The starting design is a nanobody against ThiS, a thiamine biosynthesis protein from Acidianus. All structures and binding effects described here are predicted by computation, and none has been measured in the laboratory.

Target sequence: MKIKIFLLKENLVKEMEMPNNSKVKDLIKALGFTVQGTVVLRDGTPIVEEENLMPEDKITVILTATGG

Starting nanobody, numbered sequentially: QVQLVESGGGLVQAGGSLRLSCAASGYTVSDFDHGWYRQAPGKERELVAGILAKYGYTYYADSVKGRFTISRDNAKNTVYLQMNSLKPEDTAVYYCAAVDYLRDFITYWGQGTQVTVSS

Co-folded model of the target and the binder:
């Protein structure tokens, strides 16, 4: 499945091909990050590491995030 | 016709404070993610602080944690960066950016405002 990733720190957009049934934690690892140091959002809504990725997800990834 | 206008930059002595404003038009600030980025001469642009659209979650670079605060005022359609305990290494042009995460992360930039911190 194809997903779009926005890296807030770099202000960069990436497209990635992920296996079907991939989870948010699998994406974090594929980007070379750790779960504890990463915040992930789908359409502006935070999603947890155990959430399944969906085709055409638009994902924002933030490293070393501080919650509001 | 999304527009961002930064203001509030200037010259300040080390230890001082400044508040940057990013007045937005053509969109509602609570609909987009926002970031303050800065670029010093000869250096790469870096994200300083971010505020996310939906729940207002915030992010800070390690170099500014505890000193800078990003916020927004939806009634004024404005994003702010409160900068306290300023250091000479904070000297840079500061840019406000708005990211439309629903439209393929299209990013809009302000013109930038100069912040100069003297020792």
């Amino acid at each position: 499945m194809k997903i779009k990733i926005f890296l807030l720190k770099e202000n960069l957009v990436k497209e990635m091909e992920m296996p079907n049934n991939s989870k948010v934690k699998d994406l974090i690892k594929a980007l070379g990050f750790t779960v504890q140091g990463t915040v992930v959002l789908r359409d502006g809504t935070p999603i947890v590491e155990e959430e399944n990725l969906m085709p055409e997800d638009k994902i924002t990834v933030i490293l070393t995030a501080t919650g509001g | 016709q999304v527009q961002l206008v930064e203001s509030g930059g200037g010259l300040v002595q080390a230890g001082g404070s400044l508040r940057l404003s990013c007045a937005a038009s053509g969109y509602t600030v609570s609909d987009f993610d926002h970031g303050w980025y800065r670029q010093a001469p000869g250096k790469e642009r870096e994200l300083v602080a971010g505020i996310l659209a939906k729940y207002g979650y915030t992010y800070y670079a390690d170099s500014v944690k505890g000193r800078f605060t990003i916020s927004r005022d939806n009634a004024k359609n404005t994003v702010y960066l409160q900068m306290n305990s300023l250091k000479p290494e904070d000297t840079a042009v500061y840019y406000c950016a708005a990211v439309d995460y629903l439209r393929d992360f299209i990013t809009y930039w302000g013109q930038g405002t100069q912040v100069t911190v003297s020792s």

The nanobody sits against the target's strands and adjoining loops. CDR3 covers target K4, F6, V13 and K58 and reaches the loop at D43, while CDR2 lies over target L41, G44 to P46 and I62. Framework residues Y37, L47 and W109 meet target L8, K9 and N11. This design is the current lead until a mutant improves on it.

The first mutant, L102R, replaces a CDR3 leucine that packs on target D43 and hydrogen-bonds through its backbone to target K58. It is predicted to be neutral. The arginine only grazes K58 and forms no salt bridge with D43. Binder Y57 gains contact with target V39, while binder K54 loses target G44 and T45.

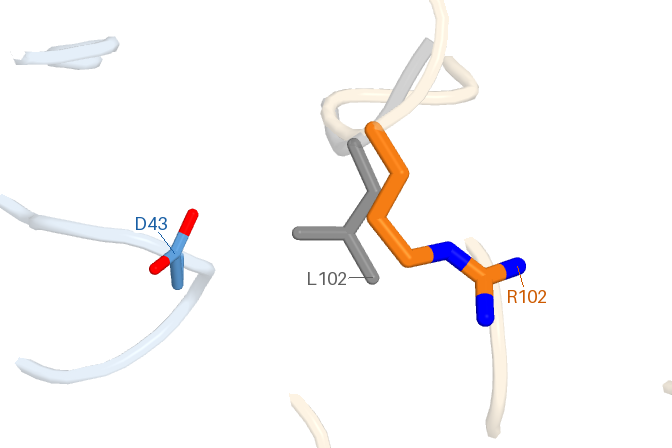
L102R beside target D43, with the old side chain in gray, the new one in orange and the target in blue. Only one of the repeated predictions is pictured each time, with dashes for its possible hydrogen bonds; the text goes by what most predictions agree on, which may be fewer bonds.

V99G removes the CDR3 side chain that rests on target F6. The result is a predicted loss. No reliable pose emerges, but glycine probably leaves the aromatic ring less covered and the loop more flexible.

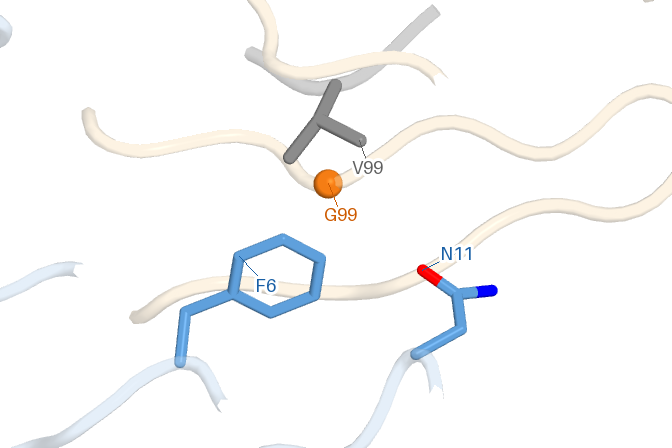
V99G with target F6 and N11.

D104E lengthens the CDR3 acid that forms salt bridges with target K4 and K58. The score is essentially unchanged. The mutant's placement is uncertain, though keeping the charge beside two lysines is chemically conservative.

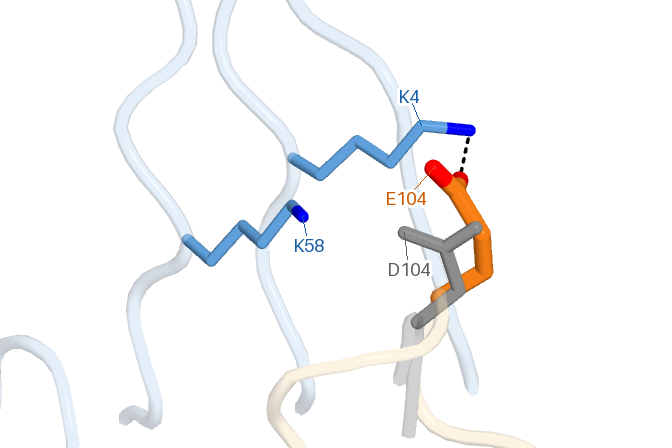
D104E with target K4 and K58.

In CDR3, T107 hydrogen-bonds to target N11. The T107L mutation is predicted to be deleterious. Its contacts cannot be assigned, but leucine has no hydroxyl to offer the asparagine, which may account for the loss.

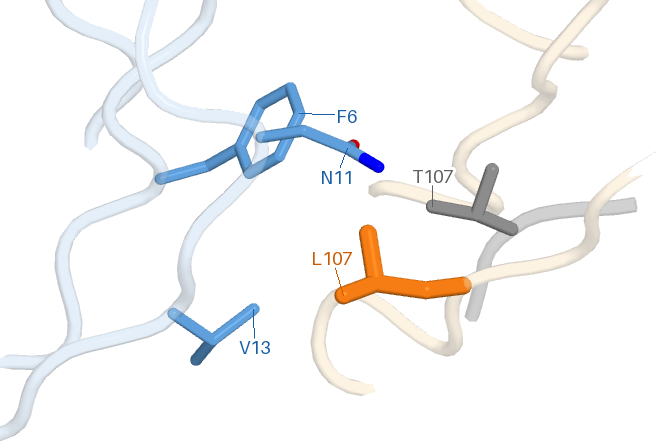
T107L with target F6, N11 and V13.

Y101F takes the hydroxyl from a CDR3 tyrosine that lies against target D43 and G44. No appreciable change is predicted. The pose is unresolved, although the result fits a tyrosine that contributes only packing in this lead.

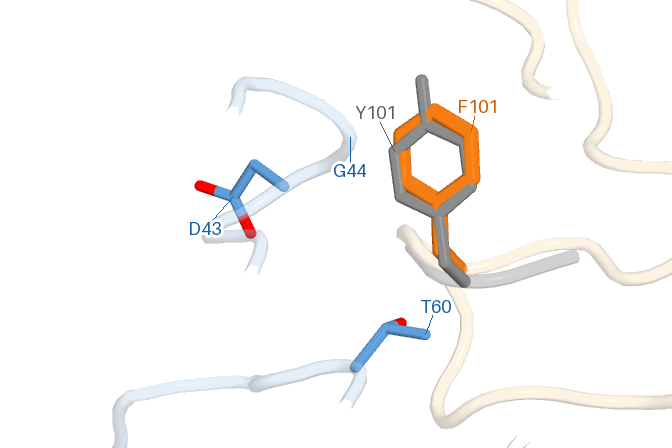
Y101F with target D43, G44 and T60.

D104N removes the charge that pairs with target K4 and K58 while preserving the side chain's shape. It is predicted to be neutral. Although the model gives no dependable geometry, this suggests that a polar amide can stand in for the acid.

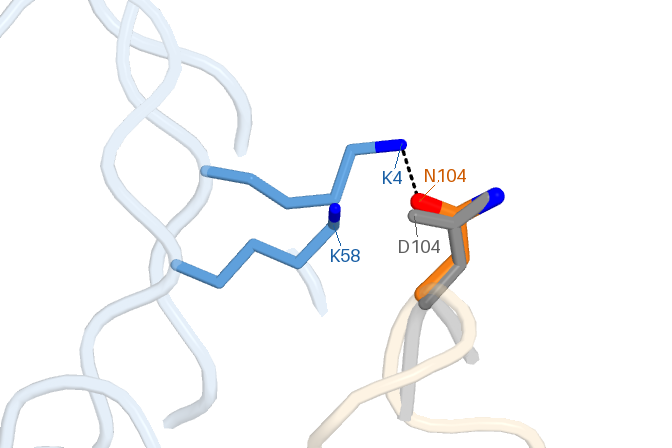
D104N with target K4 and K58.

In CDR2, K54 touches target G44 and hydrogen-bonds to target T45. The K54R mutant scores about level with the current lead. Its position is not well defined, but both residues are long, positive hydrogen-bond donors and may serve equally.

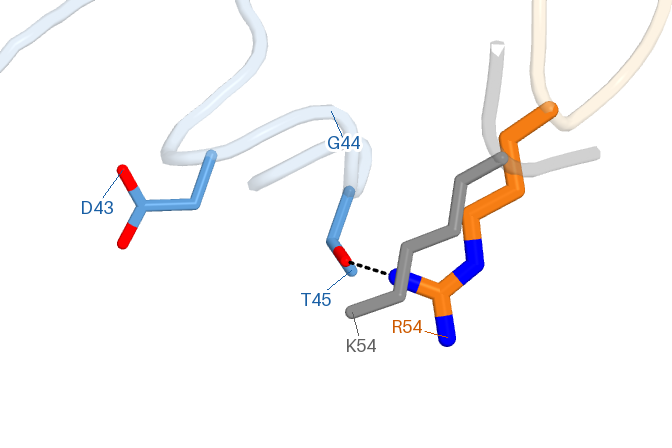
K54R with target D43, G44 and T45.

D104Y puts an aromatic ring in place of the acid that bridges target K4 and K58. This is expected to be a weaker binder. There is no trustworthy pose to inspect, but since asparagine is tolerated, bulk or hydrophobicity is a likelier cause than lost charge.

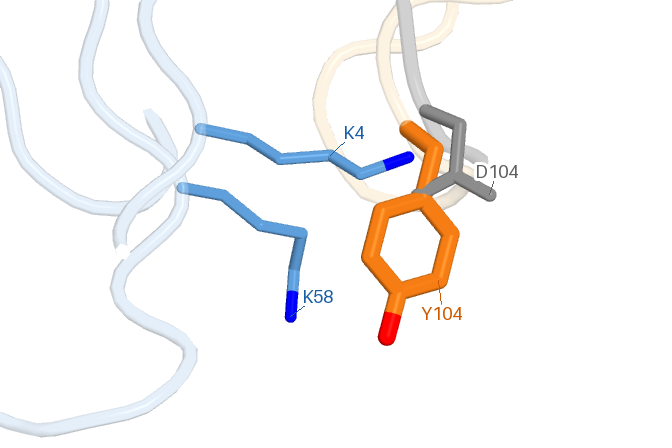
D104Y with target K4 and K58.

V99Q exchanges the valine on target F6 for a longer, polar residue. The mutant is inferior by the score. Its binding mode remains unclear, though an amide is plausibly a poorer partner for the nonpolar ring.

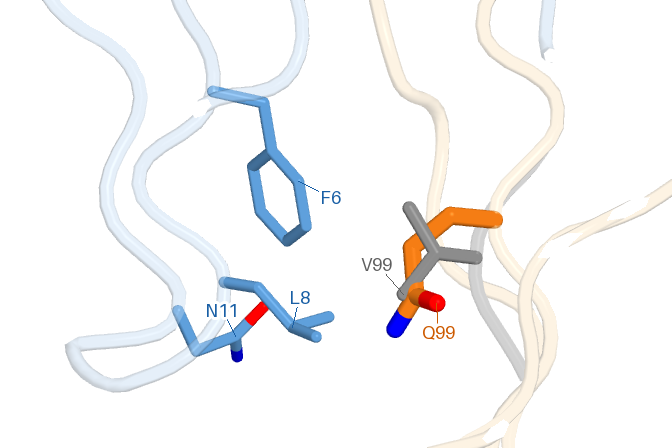
V99Q with target F6, L8 and N11.

F105V shrinks the CDR3 phenylalanine that spans target K4, F6, V13, K58 and I59. It is predicted to destabilize the complex. The mutant cannot be placed with confidence, but valine is presumably too short to cover this patch of hydrophobic residues and lysine stems.

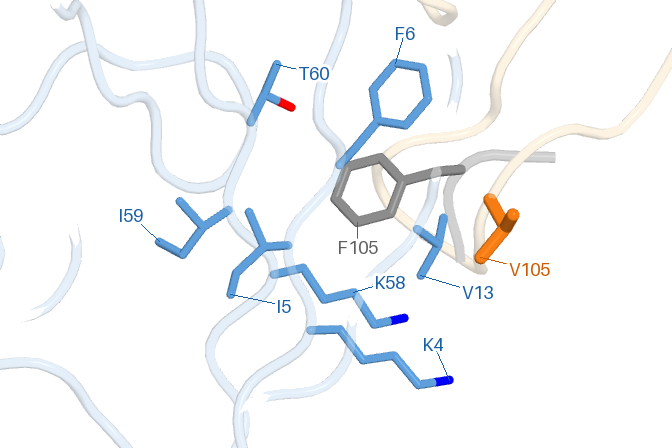
F105V with target K4, I5, F6, V13, K58, I59 and T60.

D104I substitutes a branched hydrocarbon for the acid paired with target K4 and K58. A loss is predicted, with no settled pose. Taken together, the variants at this position suggest that the lysines favor a polar, nonaromatic neighbor, whether charged or not.

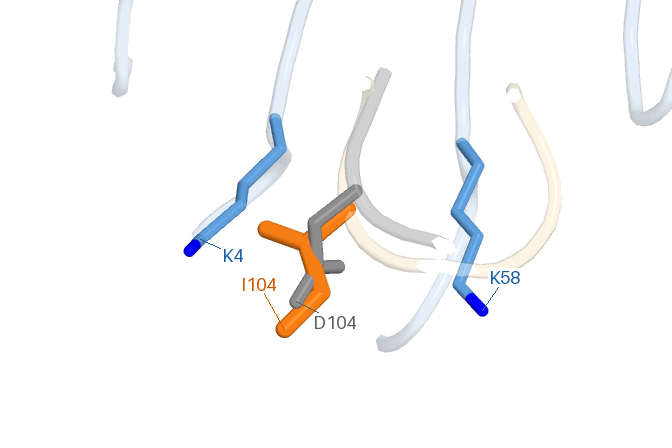
D104I with target K4 and K58.

V99F sets an aromatic side chain where valine meets target F6. The mutation is predicted to be deleterious. The contacts are undetermined, but hydrophobicity alone seems insufficient, and the ring may be too large for the space.

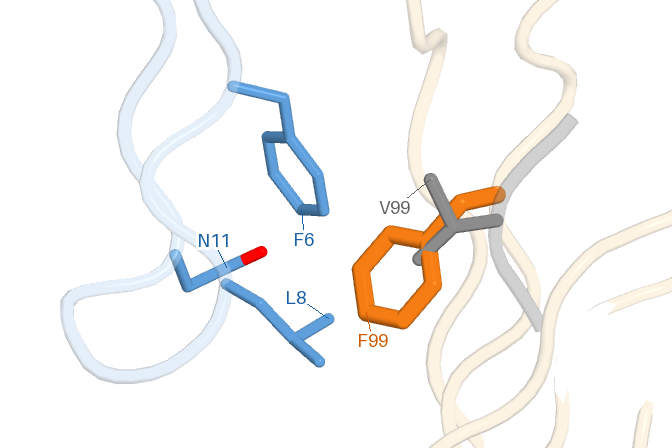
V99F with target F6, L8 and N11.

L52F enlarges the CDR2 leucine that packs on target L41 and I62. It is a predicted gain and becomes the current lead. The phenylalanine keeps both contacts and adds target L8, G44 and T60, while binder Y57 now reaches L41. Fuller coverage of this largely nonpolar surface apparently outweighs the loss of binder K54's contacts with target G44 and T45 and of binder D104's salt bridge to target K58.

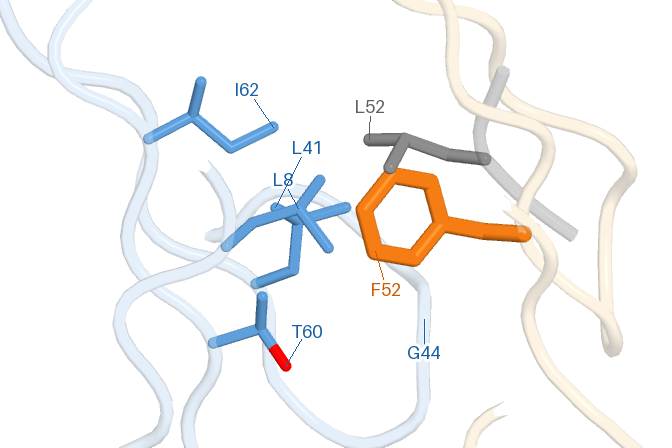
L52F with target L8, L41, G44, T60 and I62.

On this lead, V99I adds one carbon to the side chain resting on target F6. It is predicted to stabilize the complex and is carried forward with L52F. Isoleucine still contacts only F6, so no new partner explains the gain. It may simply fit more snugly while remaining branched and nonpolar.

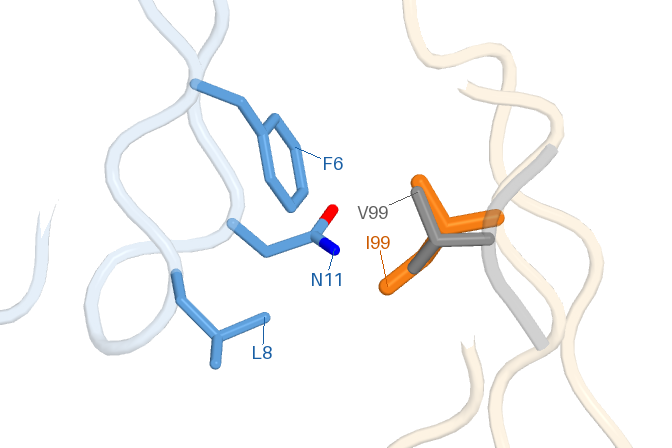
V99I with target F6, L8 and N11.

L102Y replaces a leucine that, in the current lead, makes only marginal contact with target K58. The mutant is superior by the score and takes over as lead. The tyrosine packs on target D43 and hydrogen-bonds to it, and its backbone bonds to K58. Binder K54 also gains a salt bridge with D43, and binder Y101 packs on D43 and bonds to its backbone. This network around the aspartate, which arginine did not form in the starting design, probably underlies the gain.

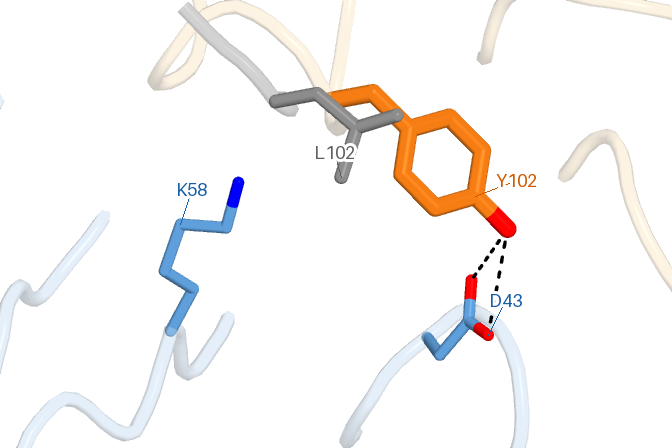
L102Y with target D43 and K58.

I99N places a small amide where isoleucine covers target F6. The predicted loss is large. Asparagine still touches F6, so the mere presence of a contact does not explain the difference. As with glutamine, the likely cost is a polar group against a hydrophobic ring.

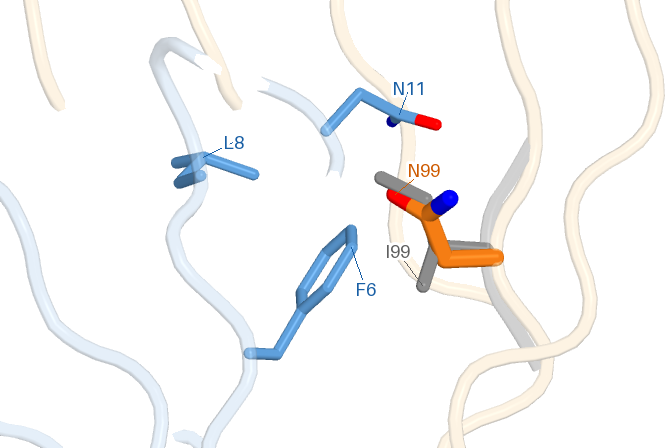
I99N with target F6, L8 and N11.

F105P replaces the ring now lying across target K4, F6, V13 and K58 with proline. This is expected to be a much weaker binder. Proline keeps no consistent contact with the target. Binder Y101 gives up target D43 and its backbone bond to K58, bonding to target K4 instead, and binder Y37 picks up target N11. The phenylalanine thus seems to anchor CDR3, although proline's constraint on the backbone may also contribute.

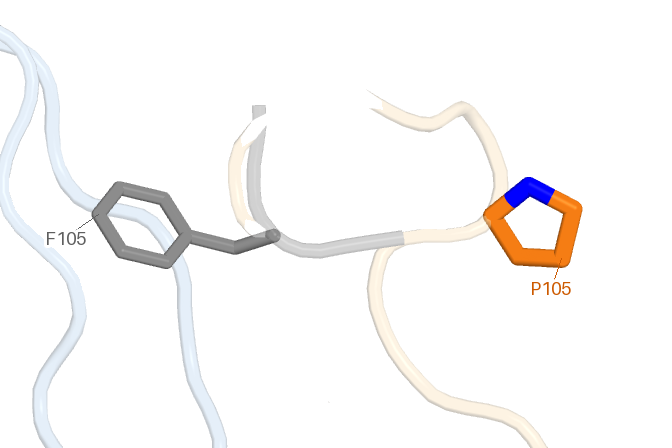
F105P, with the old binder laid onto the new pose and no target residue close enough to be drawn.

Y101W alters a tyrosine that now packs on target D43 and K58, hydrogen-bonds to the backbone of both, and also bonds to K58 through its own backbone. It is predicted to be strongly deleterious. Tryptophan merely brushes the two residues, and binder Y102 loses its hold on D43. The larger ring, lacking the hydroxyl, probably cannot sustain the network.

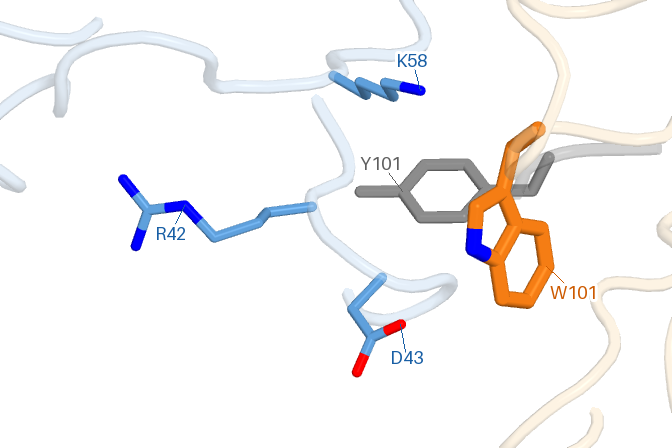
Y101W with target R42, D43 and K58.

Y101F, now made on the current lead, deletes just the hydroxyl from that tyrosine between target D43 and K58. It is far inferior by the score. Phenylalanine retains only packing on D43, and binder Y102 no longer packs there. The same mutation is predicted to be neutral in the starting design, so the hydroxyl appears to matter once it has hydrogen-bond partners.

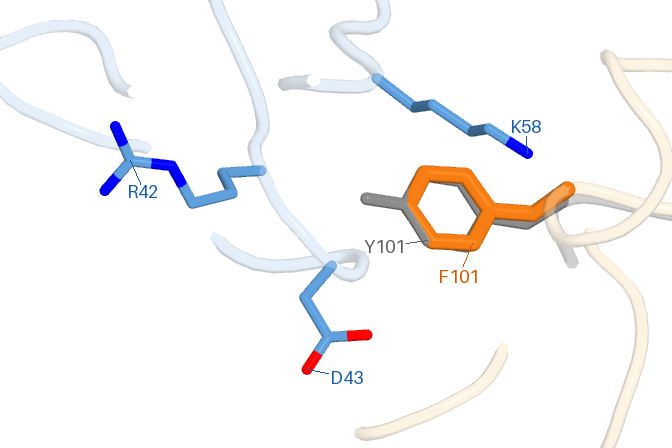
Y101F with target R42, D43 and K58.

The best design overall carries L52F, V99I and L102Y. It is expected to be a much stronger binder than the starting nanobody, although its modelled interface is only moderately certain.

Final sequence: QVQLVESGGGLVQAGGSLRLSCAASGYTVSDFDHGWYRQAPGKERELVAGIFAKYGYTYYADSVKGRFTISRDNAKNTVYLQMNSLKPEDTAVYYCAAIDYYRDFITYWGQGTQVTVSS

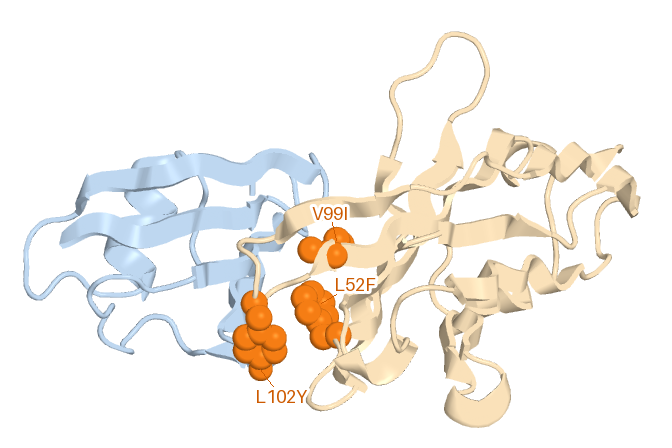
The whole final complex, with the target in pale blue, the binder in pale orange and the side chains that differ from the start as orange spheres.

For this target, the predictions favor well-fitted nonpolar side chains over the strands and hydrogen-bonding groups at the neighboring loops. The hydrophobic contacts call for phenylalanine at binder position 52, over target L8, L41, T60 and I62, and at 105, over target K4, F6, V13 and K58. Position 99 suits a branched aliphatic residue against target F6, preferably isoleucine. Around target D43 and K58, tyrosines are favored at both 101 and 102, with binder K54 supplying a salt bridge to D43. Position 104 accepts aspartate, glutamate or asparagine beside target K4 and K58, and threonine at 107 provides a hydrogen bond to target N11.

The predictions argue against glycine, amides or phenylalanine at 99, valine or proline at 105, tyrosine or isoleucine at 104, and leucine at 107. Once the network around target D43 has formed, they also disfavor replacing binder Y101, even with another aromatic residue.